The binder covered a surface of an alpha/beta fold hydrolase from a Chloroflexota bacterium, made up of a largely nonpolar helix face and the edge of a neighbouring strand. The binder's first helix lay against the former, and its C-terminal strand paired with the latter. All structures and changes in binding came from computation, not experiment.

Target sequence (possibly a single domain): MAVQFPSFESRTVTVDGINIHYVCGGSGPPLVLVHGLGSSAAVEFYYNLEPLAAHHRVLAIDLPGFGKSDKPVLKYTIDLFVKAVRDLMACEGLERAAVMGVSMGGRVALGLALDSPEMVERLVLACDG

Starting binder: DDKRELLKFVEKILNETEGMSFDETIEKLKEALRKEKNPLFQKNLKRIEYDQKKGIKKLIIDL

Co-folded model of the target and the binder:
């Protein structure tokens, strides 16, 4: 992590018995990043993590079933992903943040804003183009 | 409340435009928001931004 993303460190939190990996770095207004299907925090945001950390407290989740997070055999739903992001924010003391999601991650970010509107200051829906 | 209604409206449009290009989705969302007289919807129409840096297209909604 430090070699590729010197401003970031890896952390883990347990959500409903699932170990969730995430990376955090930077300082400033909080920004939560949610990757799309088949990706991970480091892969999806490879070119974005360091630039964003220059102006934000960045928190990029590996959703359950992806990246370095646990991959239990269960039904993966948008609601499961929303809960993981919400609980991760709570563990990091983020009561409110901008939330950015790529593709399927955008649907997760939208779901969080619908479920807990007080926690989402800005919703960013992104698509690889 | 108005923020929840805006988000549900955005979700509806995203569902209706699934399979379209991001550009087409944005234009349909702008048109749909323009037809709505809700001040919160109109405020967010003015703040919908489209950023193509590094091949990533973004729709930004302030809440």
């Amino acid at each position: 992590m430090a070699v590729q993303f010197p401003s970031f460190e890896s952390r883990t939190v347990t959500v409903d018995g699932i170990n969730i990996h995430y990376v955090c770095g930077g300082s400033g207004p909080p920004l939560v990043l949610v990757h799309g299907l088949g990706s991970s925090a480091a892969v999806e945001f490879y070119y974005n993590l360091e630039p964003l950390a220059a102006h934000h407290r960045v928190l990029a989740i590996d959703l359950p079933g992806f990246g370095k997070s646990d991959k239990p055999v269960l039904k993966y739903t948008i609601d499961l992903f929303v809960k993981a992001v919400r609980d991760l924010m709570a563990c990091e003391g983020l009561e409110r943040a901008a939330v950015m999601g790529v593709s399927m991650g955008g649907r997760v970010a939208l779901g969080l804003a619908l479920d807990s509107p007080e926690m989402v200051e800005r919703l960013v829906l992104a698509c690889d183009g | 409340d108005d923020k929840r209604e805006l988000l549900k409206f955005v979700e509806k449009i995203l569902n209706e435009t699934e399979g379209m290009s991001f550009d087409e989705t944005i234009e349909k969302l702008k048109e749909a928001l323009r037809k709505e007289k809700n001040p919160l919807f109109q405020k967010n129409l003015k703040r919908i931004e489209y950023d193509q840096k590094k091949g990533i297209k973004k729709l930004i909604i302030d809440l």

Each step made replacements in the template, meaning the best design so far, and was compared with it.

## Step 1: Lys57 to His

Binder Lys57, in a loop, shared a backbone hydrogen bond with target Cys127. The His variant probably bound worse, by prediction. That bond persisted and binder Phe22 gained contact with target Ala126, so the contacts did not explain the decline.

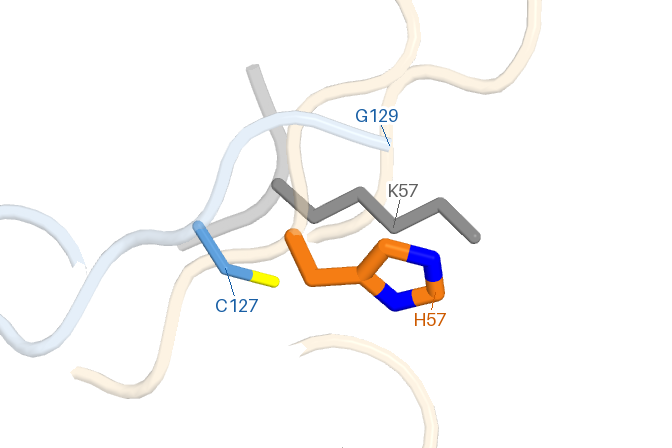
Lys57 to His near target Cys127 and Gly129, with the old side chain gray, the new one orange and target residues blue. Here and below, any dashes link polar atoms that lie close in one sampled model; the description keeps to bonds found in a majority of the models.

## Step 2: Arg47 to Val

Arg47, in the binder's third helix, lay near the like charge of target Arg122. Against the template, the Val variant's predicted binding was judged worse. It could not be placed reliably on the target, so removing an apparent repulsion brought no benefit.

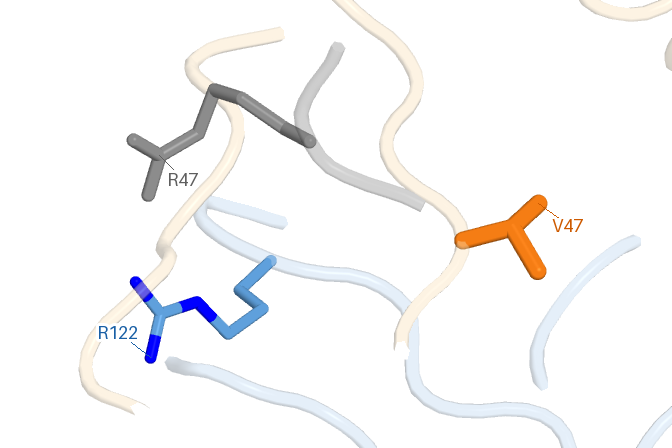
Arg47 to Val near target Arg122, with the variant laid onto the template's pose.

## Step 3: Asn15 to Pro

Asn15, in the binder's first helix, hydrogen-bonded to target Arg107. The computed effect of Pro was strongly unfavorable for binding. No dependable pose emerged. Proline lacks both the side-chain amide and a backbone NH, and may have distorted the helix.

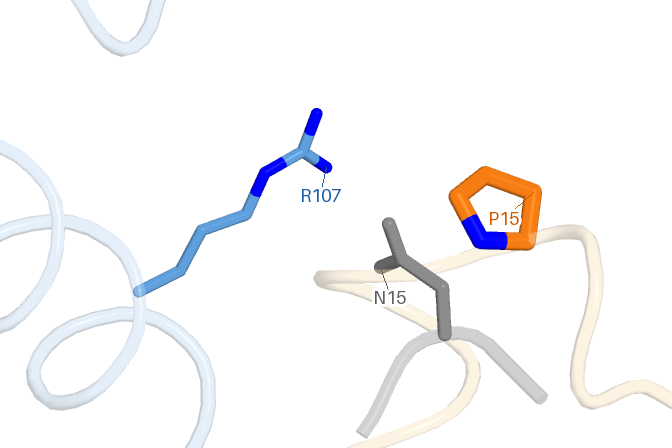
Asn15 to Pro beside target Arg107.

## Step 4: Ile60 to Gln, Leu63 to Lys

Ile60, in the binder's strand, rested against target Arg122 and Val124. The terminal Leu63 touched target Val120 and shared a backbone hydrogen bond with Glu121. With Gln and Lys installed, the design was predicted to be an inferior binder.

Gln60 kept only Val124, while Lys63 touched Glu121 without the backbone bond and approached the positive target Arg96. Binder Lys57 also lost its bond to Cys127, and Ile61 its side-chain contact with target Leu123. Either polar replacement may have loosened the strand.

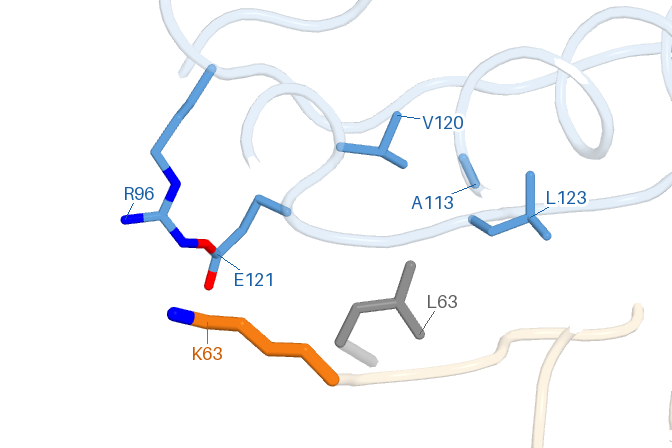
Leu63 to Lys among target Arg96, Val120 and Glu121.

## Step 5: Glu11 to Leu, Ala32 to Glu

Glu11, in the binder's first helix, lay against target Leu110, whereas Ala32, in the second, made no lasting target contact. The computed verdict was greatly improved binding, and this variant became the template.

Leu11 still met Leu110, and Glu32 stayed out of the interface. Binder Lys58 gained target Ala126, although the Leu14–Arg107 and Lys57–Cys127 hydrogen bonds and the Ile61–Leu123 side-chain contact (binder residues first) disappeared. Exchanging a carboxylate for a hydrocarbon beside Leu110 plausibly helped, but neither replacement was tested alone.

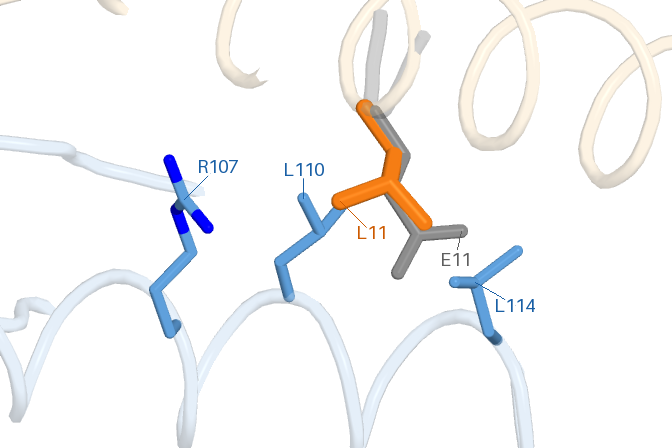
Glu11 to Leu beside target Arg107, Leu110 and Leu114.

## Step 6: Ile61 to Ala

Binder Ile61 paired with target Leu123 through a backbone hydrogen bond. With Ala there, affinity was expected to fall sharply. The variant had no reliable pose. Alanine can form the same bond, so the Ile side chain may have supported the strand or the binder's fold.

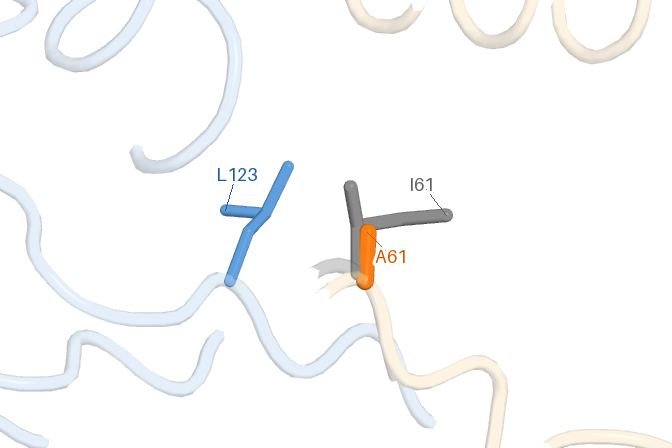
Ile61 to Ala opposite target Leu123.

## Step 7: Phe9 to Met

Phe9, in the binder's first helix, had no persistent contact with the target. The Met variant probably bound better, as modelled, and became the template. Met9 did not engage the target either, which suggested an indirect effect within the binder.

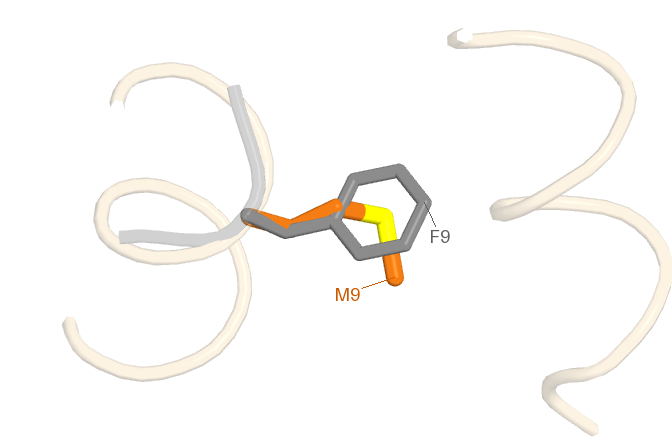
Phe9 to Met, with no target residue close enough to be drawn.

## Step 8: Arg4 to Met

Arg4, early in the binder's first helix, hydrogen-bonded to the backbone of target Leu114 and touched Pro117. The Met variant's predicted binding was judged equivalent, and the template was retained. Met4 lay against both residues, while binder Val10 reached target Leu110 and Leu14 regained its bond to Arg107. Nonpolar contact apparently made up for the lost Arg4 bond.

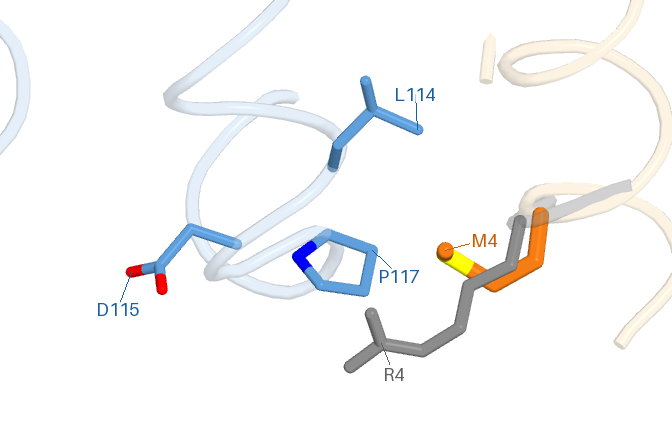
Arg4 to Met beside target Leu114, Asp115 and Pro117.

## Step 9: Ile60 to Val

Binder Ile60 contacted target Arg122 and Val124. The computed effect of Val was neutral for binding, so Ile stayed. Val60 preserved both contacts, presumably because it is likewise nonpolar, β-branched and suited to a strand.

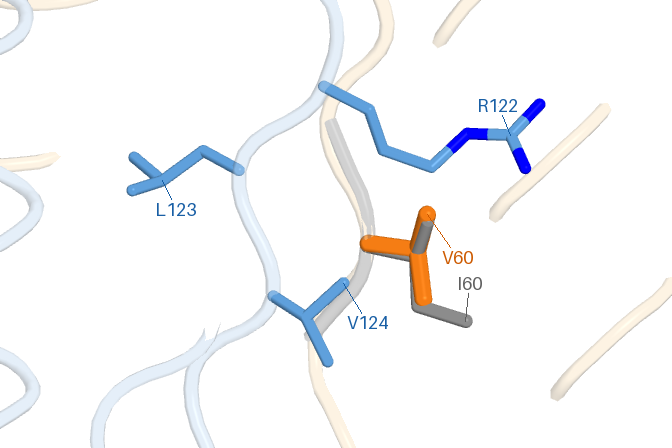
Ile60 to Val beside target Arg122, Leu123 and Val124.

## Step 10: Lys37 to Ser, Lys53 to Ala

Neither Lys37, in a binder loop, nor Lys53, in the third helix, consistently touched the target. With Ser and Ala installed, the design was predicted to be an equivalent binder and was not adopted. Both positions remained outside the interface, the likely reason for their tolerance, though binder Leu14 regained its bond to target Arg107.

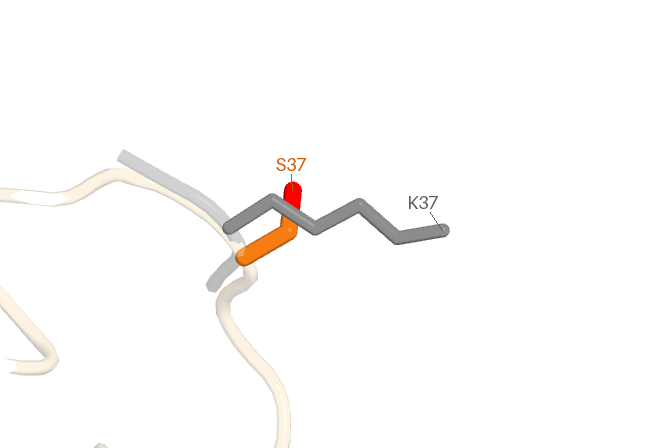
Lys37 to Ser, with no target residue near enough to show.

## Step 11: Leu11 to Phe, Ile61 to Thr

Binder Leu11 touched target Leu110, and Ile61 shared its backbone bond with target Leu123. The computed verdict was greatly worsened binding.

Phe11 reached both Leu110 and Leu114, and Thr61 kept the bond. Binder Leu14 also bonded to target Arg107, and Phe22 touched Cys127. These added contacts did not account for the loss. A crowded ring at 11 or a smaller, polar side chain at 61 could have been responsible.

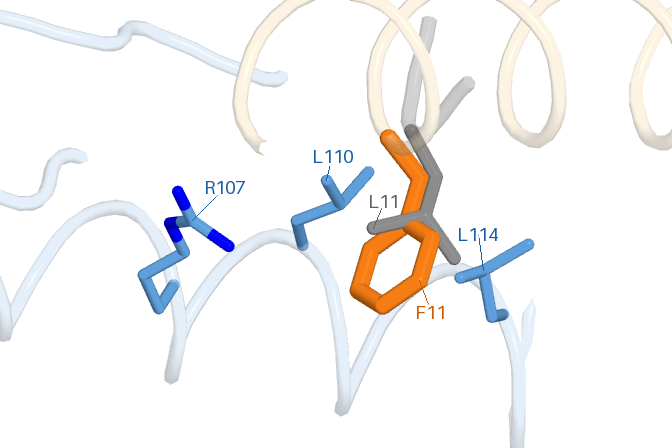
Leu11 to Phe beside target Arg107, Leu110 and Leu114.

## Step 12: Ile61 to Pro

Binder Ile61 was hydrogen-bonded to the backbone of target Leu123. With Pro there, affinity was expected to decrease. Pro61 touched Leu123 but lost the bond, consistent with its missing NH. The salt bridge from binder Asp62 to target Arg122 also vanished, and contacts shifted along the first helix. Why Pro cost less than Ala was unclear.

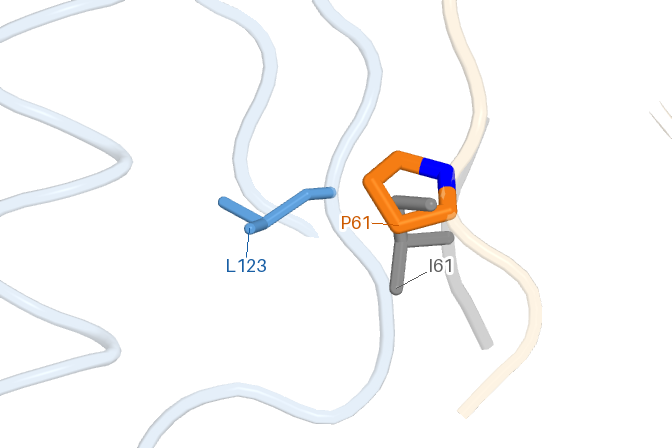
Ile61 to Pro opposite target Leu123.

## Step 13: Arg4 to Ile

Binder Arg4 engaged the backbone of target Leu114 and the ring of Pro117. The Ile variant was modelled as probably binding about equally, and Arg was kept. Like Met, Ile4 contacted both residues without the hydrogen bond, suggesting that an aliphatic side chain sufficed.

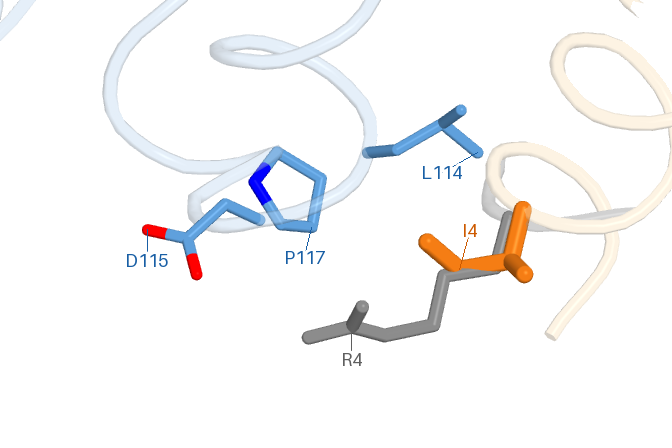
Arg4 to Ile beside target Leu114, Asp115 and Pro117.

## Step 14: Arg4 to Trp

In the template, Arg4 spanned target Leu114 and Pro117. The Trp variant's predicted binding was judged far worse. Trp4 touched Leu114 but not Pro117, while binder Leu14 engaged target Arg107 and Phe22 reached Cys127. Since Met and Ile had also given up the hydrogen bond, the bulky indole was the likelier cause.

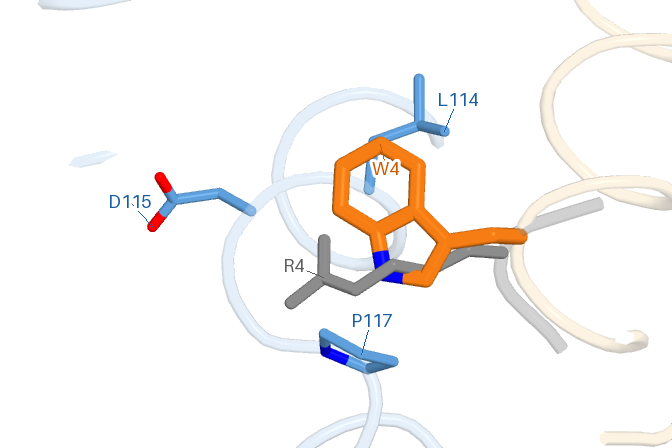
Arg4 to Trp beside target Leu114, Asp115 and Pro117.

## Step 15: Leu14 to Asp, Asp62 to Leu

Leu14, in the binder's first helix, only grazed target Arg107, Leu110 and Leu125, while binder Asp62 formed a salt bridge with Arg122. The computed effect was strongly unfavorable for binding.

Asp14 made a new salt bridge with Arg107, Leu62 merely rested against Arg122, and binder Arg47 no longer neighboured Arg122. Losing the original bridge, or placing a charge near the target's leucines, may have outweighed the new ion pair.

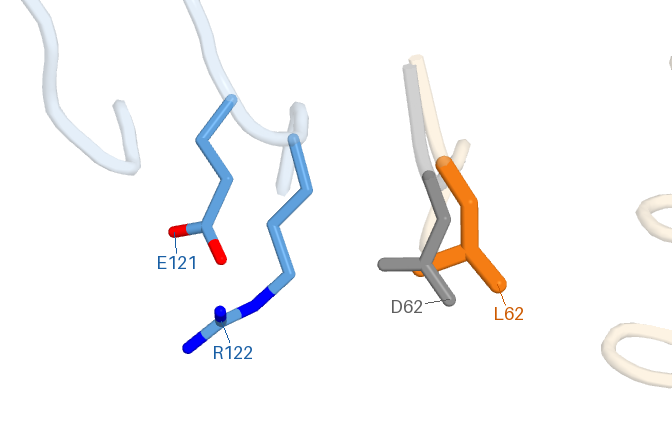
Asp62 to Leu beside target Glu121 and Arg122.

## Step 16: Leu14 to Ile, Leu63 to Phe

Binder Leu14 brushed target Arg107, Leu110 and Leu125, and Leu63 touched Val120 and bonded to the Glu121 backbone. With Ile and Phe installed, the design was predicted to be an inferior binder. Ile14 made the same faint contacts. Phe63 lay against Val120 and Glu121 but, like Lys63, lacked the backbone bond. That loss may have contributed, as may Ile's weaker preference for helices.

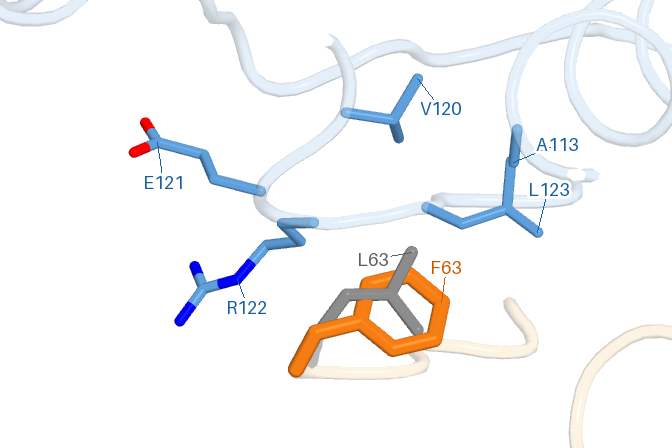
Leu63 to Phe among target Ala113, Val120, Glu121 and Leu123.

## Step 17: Lys3 to Val, Arg47 to Thr

Binder Lys3 touched target Pro117 and sat near Arg96, while binder Arg47 sat near target Arg122. The computed verdict was greatly worsened binding.

Neither new residue held a target contact, and binder Arg4 lost Pro117, although Leu14, Phe22 and Lys57 regained contacts with target Arg107 or Cys127. Leaving Pro117 uncovered may have been costly. Both Val and Thr are also β-branched and could have weakened their helices, which would fit step 2.

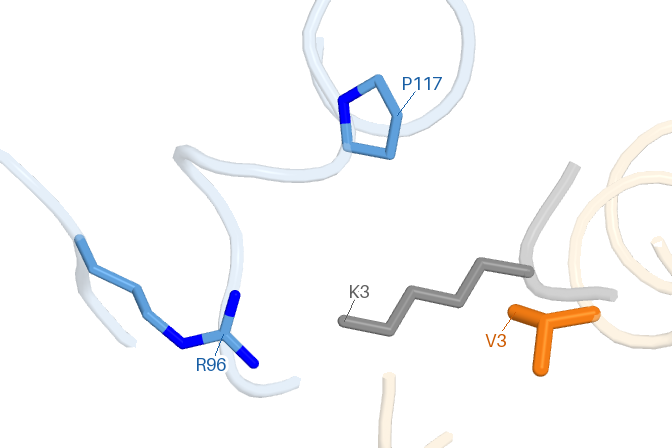
Lys3 to Val near target Arg96 and Pro117.

## The resulting design

The best design carried Glu11 to Leu, Ala32 to Glu and Phe9 to Met. It was predicted to bind far better than the starting binder, with a confidently modelled interface.

Final binder: DDKRELLKMVLKILNETEGMSFDETIEKLKEELRKEKNPLFQKNLKRIEYDQKKGIKKLIIDL

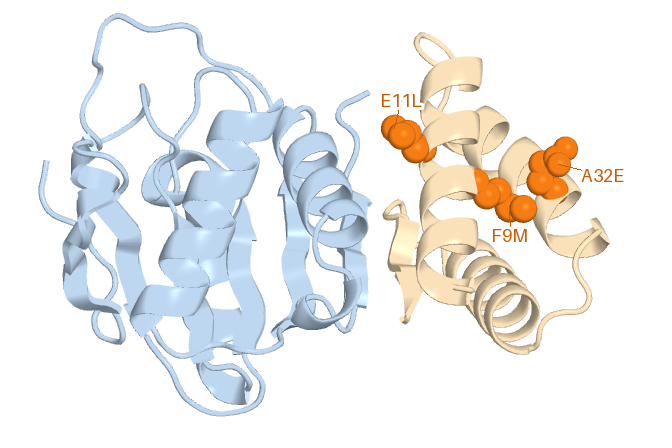
The final complex, with the target pale blue, the binder pale orange and side chains that differ from the start as orange spheres.

On the target's helix, the predictions favored leucines at binder positions 7 and 11, covering Leu110, Ala113 and Leu114, with Asn15 bonded to Arg107. Position 4 accepted Arg, Met or Ile against Leu114 and Pro117, but not Trp. Away from the interface, Met was preferred to Phe at 9.

Along the target's strand, they favored backbone pairing of binder Leu59, Ile61 and Leu63 with Leu125, Leu123 and Glu121. Ile or Val suited position 60, and Ile outperformed Ala and Pro at 61. The best design also kept Lys58 against target Met100, Val124 and Ala126, and Asp62 paired with Arg122.

The predictions argued against proline at 15 or 61 and against Val in place of Arg47, despite the like charge nearby. Larger aromatics at 11 or 63, polar residues at 60, 61 or 63, and changes at 3, 14 or 62 were also disfavored, though only in paired replacements.